The target is a GntR family transcriptional regulator from Bacilli, possibly just one domain of it.

Target sequence: MSFLINNRDPVYLQVVRYFKERIATGELAGGQEIPSRRELAGLLKINPNTAQKAYKEMEEQGLIYTERNFPSRVTTDEKILNGVREELIQEAVDAFILAVKPIQVPVDELVDIVKKNYLTEEK

Starting nanobody, numbered sequentially along the chain: QVQLQESGGGLVEAGGSLRLSCLGSGLFNIFSALGWFRQAPGKEREFVASITLATGITNYADSVKGRFTISRDNAKNTVYLQMSSLKPEDTAVYYCAGQMLNQWLVWGQGTQVTVSS

Computed backbone of the complex, before any changes:
Amino acid sequence: MSFLINNRDPVYLQVVRYFKERIATGELAGGQEIPSRRELAGLLKINPNTAQKAYKEMEEQGLIYTERNFPSRVTTDEKILNGVREELIQEAVDAFILAVKPIQVPVDELVDIVKKNYLTEEK
Amino acid sequence: QVQLQESGGGLVEAGGSLRLSCLGSGLFNIFSALGWFRQAPGKEREFVASITLATGITNYADSVKGRFTISRDNAKNTVYLQMSSLKPEDTAVYYCAGQMLNQWLVWGQGTQVTVSS
């Protein structure tokens, strides 16, 4: 458990975050089928109730929908899909600023460092 | 169910080439990365190569850099390992694996690669 999933956050929220990341990158497209709760629990080796709680949370956030007797699917609502991407970008920016602000790097220098590293990794 | 199945193993002479395939069934795109591992007799399973699905970024073990290439075909739910300049030391069972939550959780049954001198 601890080496698979961090032990600071509830497991079901870590599962929700994983799916948000896949949605933000476009690997899980709008309307795409996702595993059943039972299959996910087996794949991740987690309690089925934890998988159910993760899926319920995603449904409440509008990230997925499930029709009776059909597989769960990623939402097709573009506002929700774009919102997930924006949320994850903003969280990364906030964490970055929190970490580097005490070092007091001039803003222009900081921007140049970020741009160089971002473009190099995309090659 | 999400499953991985390797194919393409066999016997090949040193210096030869072989292409392994890993076919995913089910919801292949739930993985954050796909990879190849290998295990020689009496040794621990070792990392060979991986490809991150979102970015296409690849990683290779030092022992195979320049000789092996990992690639994917999303339309066919398939990942490939192109192996060239094969050496007897590459003899092993090769496993395909799928990564979720930064861990290699789903494994194929493996395919034998034997490189004769």
């Amino acid at each position: 458990m601890s080496f698979l999933i961090n032990n600071r956050d509830p497991v079901y929220l870590q599962v929700v975050r994983y799916f948000k990341e896949r949605i933000a990158t476009g690997e899980l497209a709008g309307g795409q089928e996702i595993p059943s709760r039972r299959e996910l629990a087996g794949l991740l080796k987690i309690n089925p109730n934890t998988a159910q709680k993760a899926y319920k949370e995603m449904e409440e956030q509008g990230l997925i929908y499930t029709e009776r007797n059909f597989p769960s699917r990623v939402t097709t609502d573009e506002k929700i899909l774009n919102g997930v991407r924006e949320e994850l970008i903003q969280e990364a920016v906030d964490a970055f600023i929190l970490a580097v602000k005490p070092i007091q790097v001039p803003v222009d220098e900081l921007v140049d460092i970020v741009k160089k590293n971002y473009l190099t990794e995309e090659k | 169910q999400v499953q991985l199945q390797e194919s393409g193993g066999g016997l090949v002479e040193a210096g030869g080439s072989l292409r392994l395939s890993c076919l995913g069934s089910g919801l292949f795109n739930i993985f954050s990365a796909l990879g190849w591992f290998r295990q020689a007799p009496g040794k621990e399973r070792e990392f060979v190569a991986s490809i991150t699905l979102a970015t296409g970024i690849t990683n290779y073990a030092d022992s195979v850099k320049g000789r092996f290439t990992i690639s994917r075909d999303n339309a066919k739910n398939t990942v490939y390992l192109q192996m060239s300049s094969l050496k007897p030391e590459d003899t092993a069972v090769y496993y395909c694996a799928g990564q979720m939550l930064n861990q290699w959780l789903v494994w194929g049954q493996g395919t034998q690669v034997t490189v004769s001198s």

All structures and effects on binding here are computed, not measured, with each mutant judged by how a model scores its interface.

The first mutant, F31Y, is predicted to diminish binding. The binder's Phe31, in CDR1, only grazes the target's Tyr18 and Arg22, and with tyrosine there the model cannot place the nanobody reliably. The added hydroxyl may be unwelcome in a spot suited to a nonpolar ring, though such faint contacts explain little. The starting sequence remains the working design.

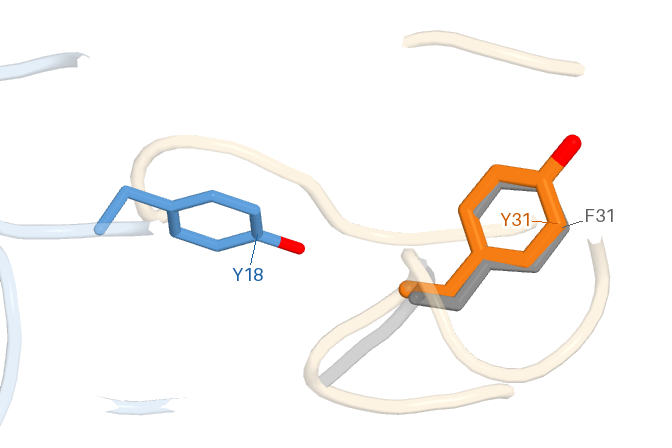
F31Y is shown beside the target's Tyr18, with the old side chain gray, the new one orange and target residues blue. Only one of the repeated predictions is pictured each time, with dashes for its possible hydrogen bonds; the text counts only contacts that most of the models share.

L27V, also in CDR1, is predicted to boost binding. Valine lies against the same target loop residues as leucine: Glu33, Ile34 and Pro35. The gains come elsewhere, as the binder's Ile30 reaches the target's Phe19 and its Met100 reaches the target's Leu43. The shorter side chain may let the nanobody settle closer to these hydrophobic residues. L27V enters the working design.

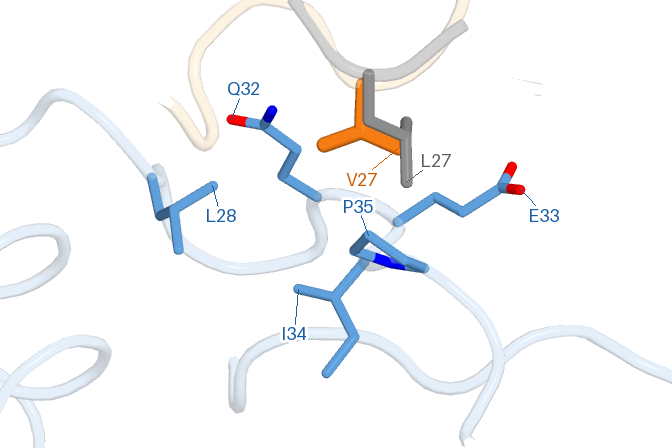
L27V is shown with target residues Leu28, Gln32, Glu33, Ile34 and Pro35.

The CDR1 pair I30V and S32T makes a much poorer predicted binder. In the working design, both positions hydrogen-bond through their backbone to the target's Tyr18. The binder's Ile30 also nestles against target residues Tyr18, Phe19 and Pro35, while its Ser32 leans on Tyr18. The mutant has no dependable placement. Removing a carbon at 30 could leave a gap, and adding one at 32 could crowd the tyrosine, but the effects cannot be separated. Neither mutation is kept.

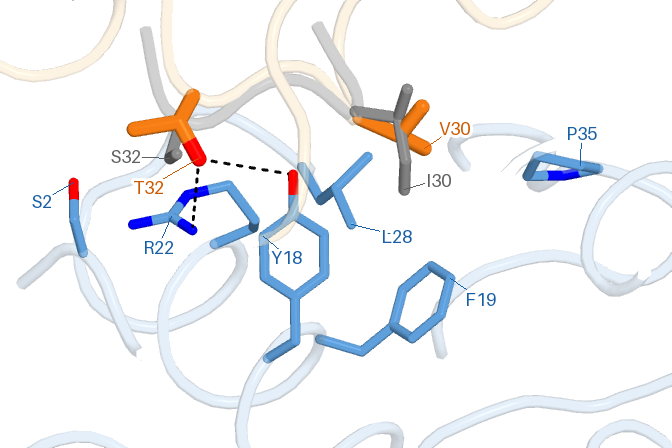
I30V and S32T are shown with target residues including Tyr18, Phe19, Arg22 and Pro35.

L53W is predicted to destabilize the complex severely and is dropped. The binder's Leu53, in CDR2, just brushes the target's Glu27, and the tryptophan mutant finds no convincing binding position. A large indole may not fit at this polar edge, although the original contact is too slight to account for the loss.

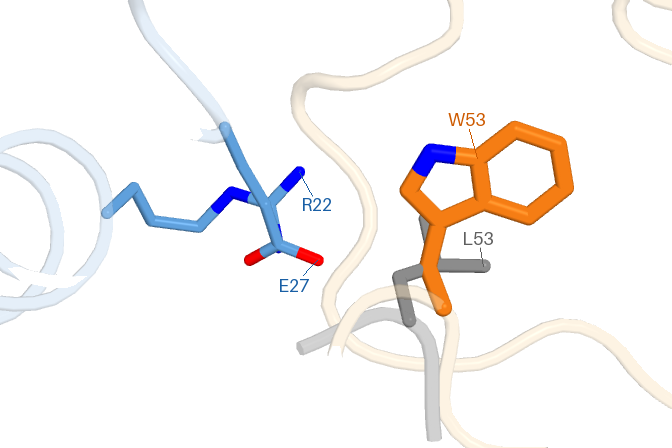
L53W is shown near the target's Arg22 and Glu27.

F31R is far inferior by the score. It replaces the binder ring that skims the target's Tyr18 and Arg22 with a long, positively charged side chain, and the predicted arrangement becomes unreliable. Repulsion from Arg22 could contribute. Since neutral tyrosine also fares poorly, a broader dislike of polar groups here seems plausible. Phe31 stays.

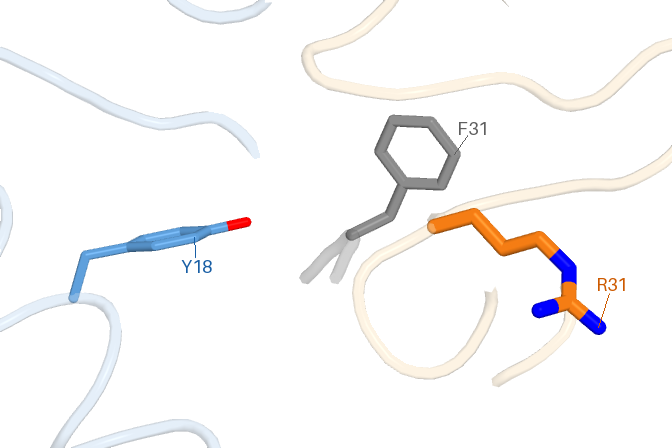
F31R is shown next to the target's Tyr18.

Together, S32Y and L53S are predicted to be very harmful. The binder's new Tyr32 keeps the backbone hydrogen bond to the target's Tyr18, but its side chain now rests on the target's Met1 and Arg22. Ser53 hardly meets the target's Glu27, though neighboring Ala54 gains contact with it. In CDR3, Gln99 loses its backbone hydrogen bond to Tyr18 and Met100 leaves the target's Leu43. This suggests a shifted nanobody, with either mutation possibly responsible, and both are discarded.

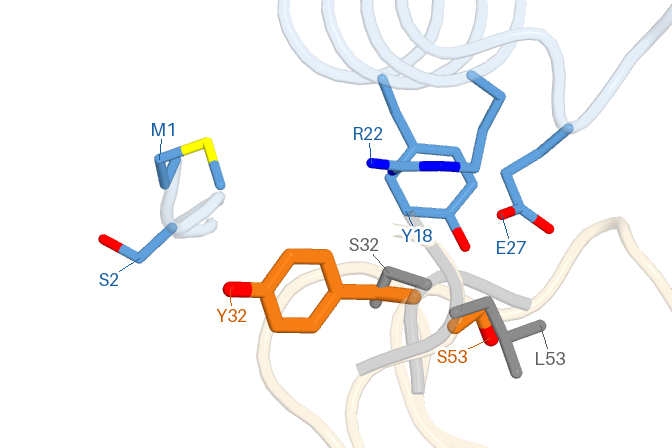
S32Y and L53S are shown with target residues Met1, Ser2, Tyr18, Arg22 and Glu27.

With S32G, predicted binding diminishes sharply. The binder's Ser32 touches the target's Tyr18 and hydrogen-bonds to it through the backbone, whereas the glycine mutant cannot be docked with confidence. Glycine could in principle make the same bond, so the cost may come from the missing side chain or a floppier CDR1. Serine is retained, having outperformed every mutant with something smaller or larger in its place.

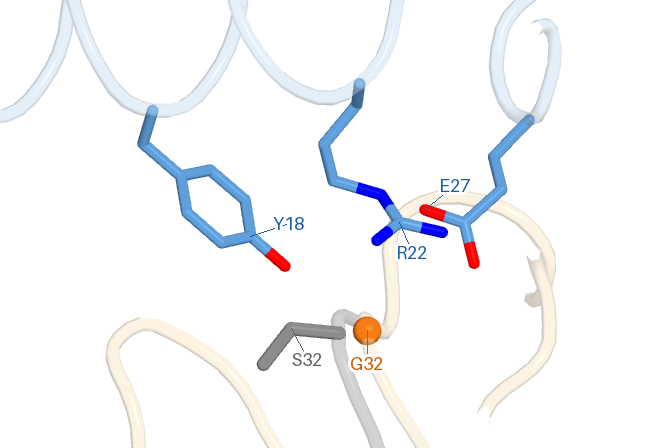
S32G is shown with the target's Tyr18, Arg22 and Glu27.

I30F yields a far poorer predicted binder and is set aside. The binder's isoleucine fits among the target's Tyr18, Phe19 and Pro35 while its backbone bonds to Tyr18. With phenylalanine, the model settles on no trustworthy complex. Both residues are hydrophobic, so shape is the likely issue: a broad, rigid ring may not fit where a branched aliphatic chain does.

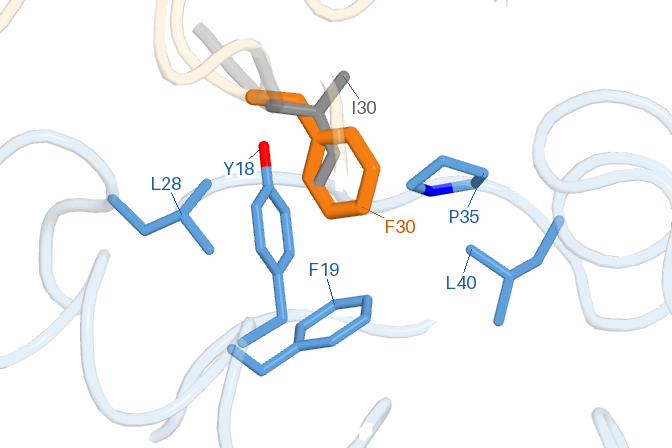
I30F is shown among target residues Tyr18, Phe19, Leu28, Pro35 and Leu40.

By the score, L53F is markedly inferior. Phenylalanine makes fuller contact with the target's Glu27 than leucine does, but the binder's Asn29 loses its packing against that glutamate, and its Gln99 loses the backbone hydrogen bond to the target's Tyr18. As with tryptophan, a ring here may disturb the surrounding fit, and a nonpolar face offers little to a carboxylate. Leu53 stays.

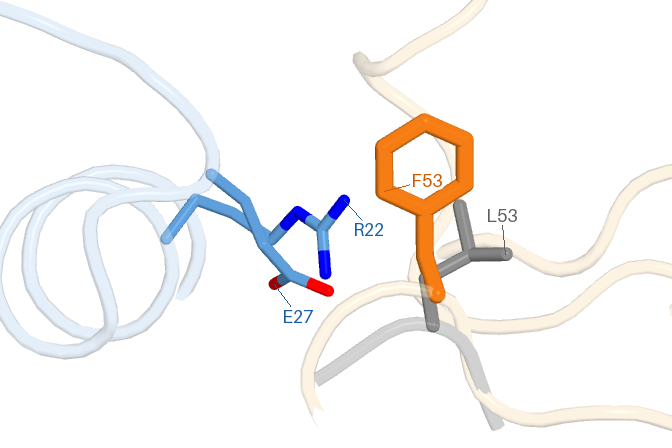
L53F is shown beside the target's Arg22 and Glu27.

In CDR3, N102W is predicted to be harmful. The binder's Asn102 rests against Leu4 near the target's N-terminus, while tryptophan finds no lasting partner. The binder's Asn29 also slips off the target's Glu27. The indole may be too large to lie against this stretch, so that its hydrophobic surface goes unused. The working design is unchanged.

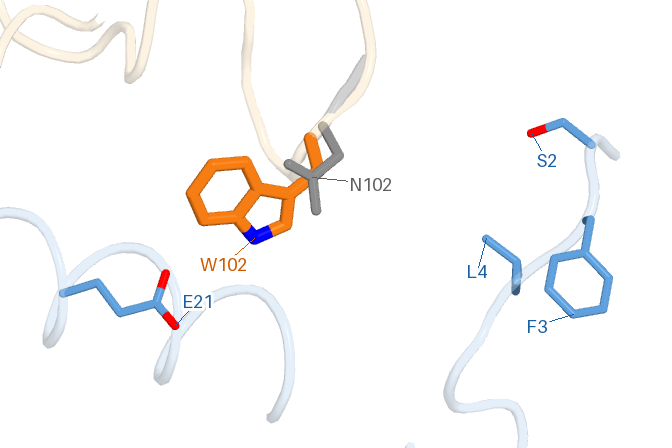
N102W is shown with target residues Ser2, Phe3, Leu4 and Glu21.

L105V is predicted to stabilize the complex. The binder's Leu105, in CDR3, touches both Leu43 and Leu44 on a target helix, and valine reaches only Leu43. The binder also gives up the backbone hydrogen bond from Gln99 to the target's Tyr18 and the contact of Met100 with Leu43. These losses do not explain an improvement, although a compact, beta-branched residue might suit the local backbone better. L105V joins L27V in the working design.

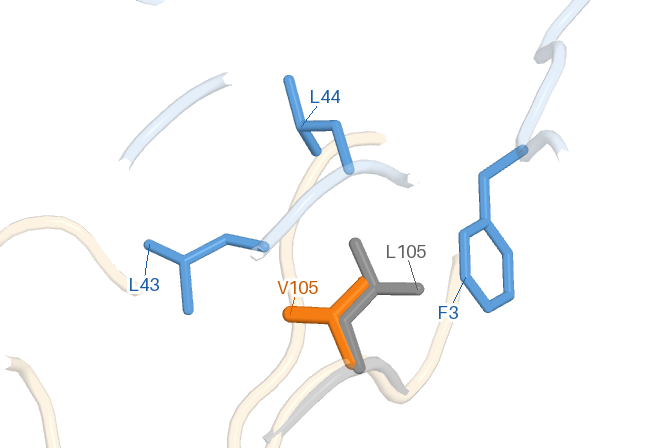
L105V is shown with the target's Phe3, Leu43 and Leu44.

Combining V27L with F31L is predicted to be harmless, leaving the score about level. The binder's restored Leu27 covers the target's Glu33, Ile34 and Pro35 as valine does, and Leu31 grazes the target's Tyr18 and Arg22 as phenylalanine does. Elsewhere, the binder loses hydrogen bonds from its Val2 backbone to the target's Glu39 and from its Asn29 to the backbone of the target's Glu27, along with Ile30's contact with the target's Phe19. Position 31 seems to tolerate a smaller nonpolar residue, at least in this pairing. Neither mutation is adopted.

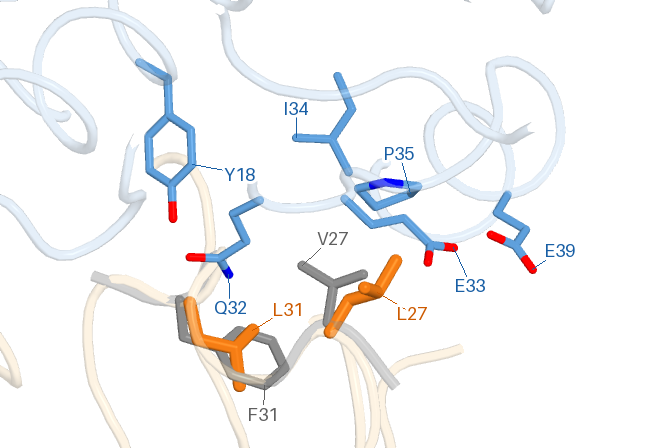
V27L and F31L are shown with target residues including Tyr18, Glu33, Ile34, Pro35 and Glu39.

The double mutant N59L and L101K is predicted to diminish binding drastically. The binder's Asn59, in CDR2, has only a marginal contact with the target's Lys123, but its Leu101, in CDR3, sits among the target's Ile5, Tyr18 and Leu44. The mutant gives no credible binding arrangement. Burying a lysine charge in that hydrophobic patch is the likelier cause, though neither mutation is tested alone. Both are dropped.

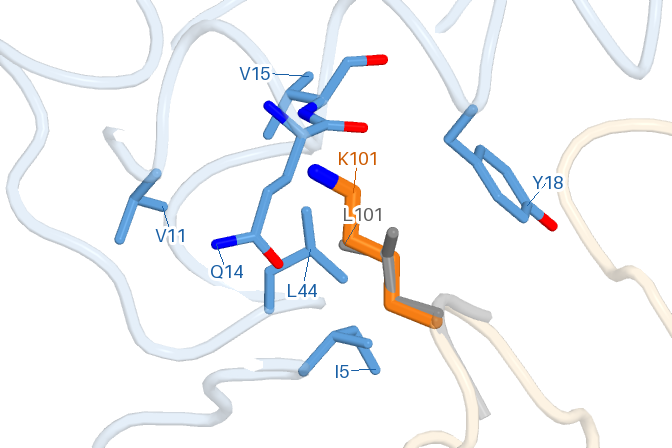
L101K, laid onto the earlier design's pose, is shown with target residues including Ile5, Gln14, Tyr18 and Leu44.

L53Y gives a poorer predicted binder. Like leucine, tyrosine scarcely reaches the target's Glu27. The binder's Ala54 moves from the target's Thr25 to Glu27, and its Leu101 picks up the target's Gln14, but framework Arg72 loses its salt bridge with Glu27. All the aromatic residues tried at 53 lower the score, perhaps by unsettling the binder around this glutamate. Tyrosine's hydroxyl may soften the penalty in these polar surroundings. Leucine is kept.

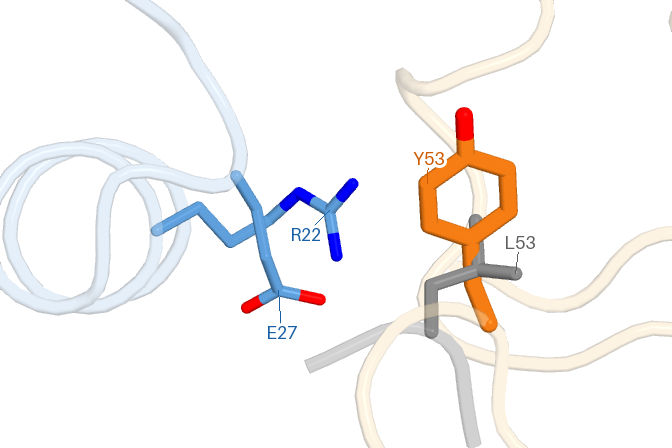
L53Y is shown near the target's Arg22 and Glu27.

I30M with F31W is predicted to destabilize the complex greatly. The binder's Ile30 now contacts the target's Leu28 as well as Tyr18, Phe19 and Pro35, while its Phe31 remains on the fringe of Tyr18 and Arg22. After the mutations, the model has no firm placement for the nanobody. Flexible methionine may fill isoleucine's niche poorly, or tryptophan may crowd the loop. The pair is rejected without showing which matters more.

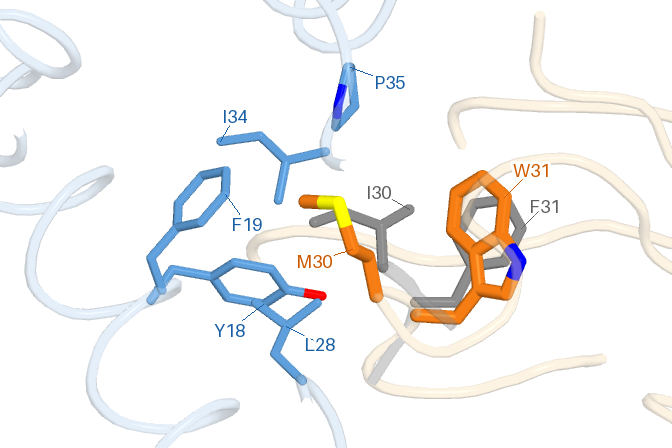
I30M and F31W are shown with target residues Tyr18, Phe19, Leu28, Ile34 and Pro35.

G26I and N29G, both in CDR1, are together predicted to be helpful. The binder's Gly26 has no consistent target contact, but Ile26 takes over the target's Glu33, Ile34 and Pro35 from Val27, which moves to the target's Gln32. The binder's Asn29 hydrogen-bonds to that glutamine and to the backbone of the target's Glu27, whereas Gly29 only skims target residues Arg22, Glu27 and Leu28. Framework Val2 gains packing against the target's Pro35 and Glu39. Glycine may free the loop to rearrange while isoleucine supplies more nonpolar surface, but neither can be credited alone. Both enter the working design.

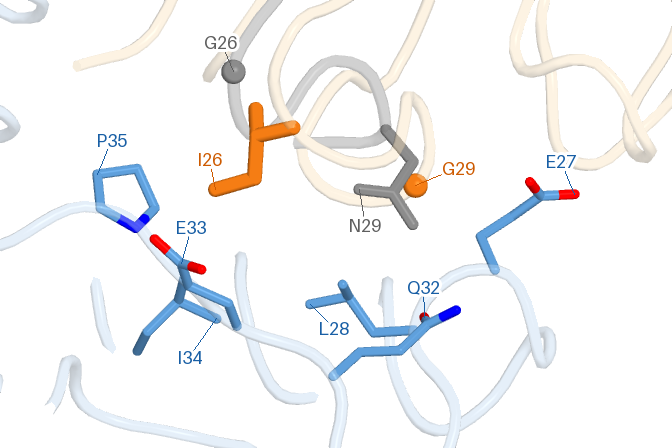
G26I and N29G are shown with target residues Glu27, Leu28, Gln32, Glu33, Ile34 and Pro35.

N102Y leaves predicted binding essentially unchanged. The binder's Asn102, by now resting on the target's Phe3, gives way to a tyrosine that leans on the target's Ile5. Unlike tryptophan earlier, this smaller ring finds a partner, but exchanging one contact for another apparently gains nothing. Asparagine stays.

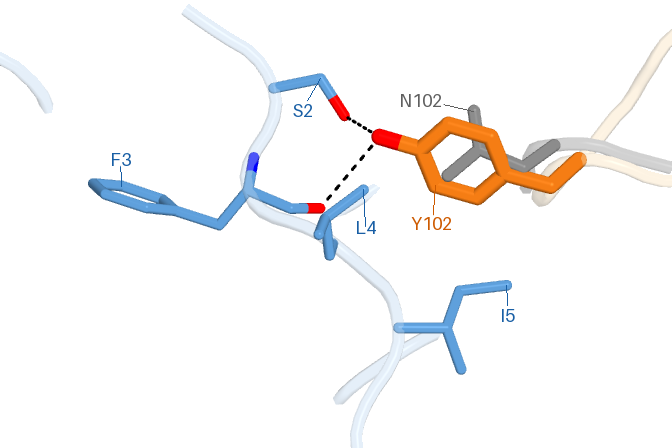
N102Y is shown with target residues Ser2, Phe3, Leu4 and Ile5.

The best design carries G26I, L27V, N29G and L105V. It is far superior to the start by the score, and its interface is predicted with confidence.

Final sequence: QVQLQESGGGLVEAGGSLRLSCLGSIVFGIFSALGWFRQAPGKEREFVASITLATGITNYADSVKGRFTISRDNAKNTVYLQMSSLKPEDTAVYYCAGQMLNQWVVWGQGTQVTVSS

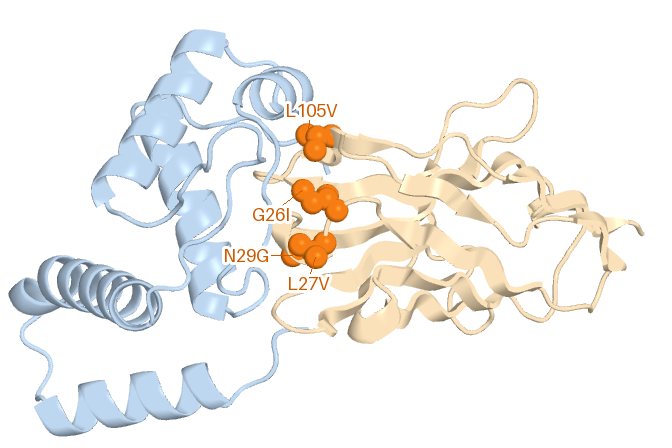
The final complex is shown with the target pale blue, the binder pale orange and side chains that differ from the start as orange spheres.

The predictions favor a binder organized around the target's Tyr18, which in the final model hydrogen-bonds to the backbone of binder residues Ile30, Ser32 and Gln99. Isoleucine at 30 and serine at 32 are preferred over every mutant that replaces them. In CDR3, hydrophobic side chains suit the adjoining target surface: Met100 meets Tyr18 and Leu40, Leu101 meets Ile5, Tyr18 and Leu44, and Val105 and Val106 meet Leu43.

Along the target's loop from Gln32 to Pro35, the model favors branched aliphatic residues at binder positions 26 and 27, with Ile26 accompanied by Gly29. The framework contributes on either side, with Val2 against the target's Pro35, Glu39 and Leu43, and Arg72 pairing with the target's Glu27. Binder position 102 accepts asparagine or tyrosine.

The predictions argue against aromatic rings at binder positions 30 and 53, glycine at 32, polar or charged replacements at 31, tryptophan at 102 and, less certainly, a charge at 101. They favor compact, well-fitting nonpolar side chains, and even lightly touching positions such as 31 and 53 appear to leave little room for extra bulk.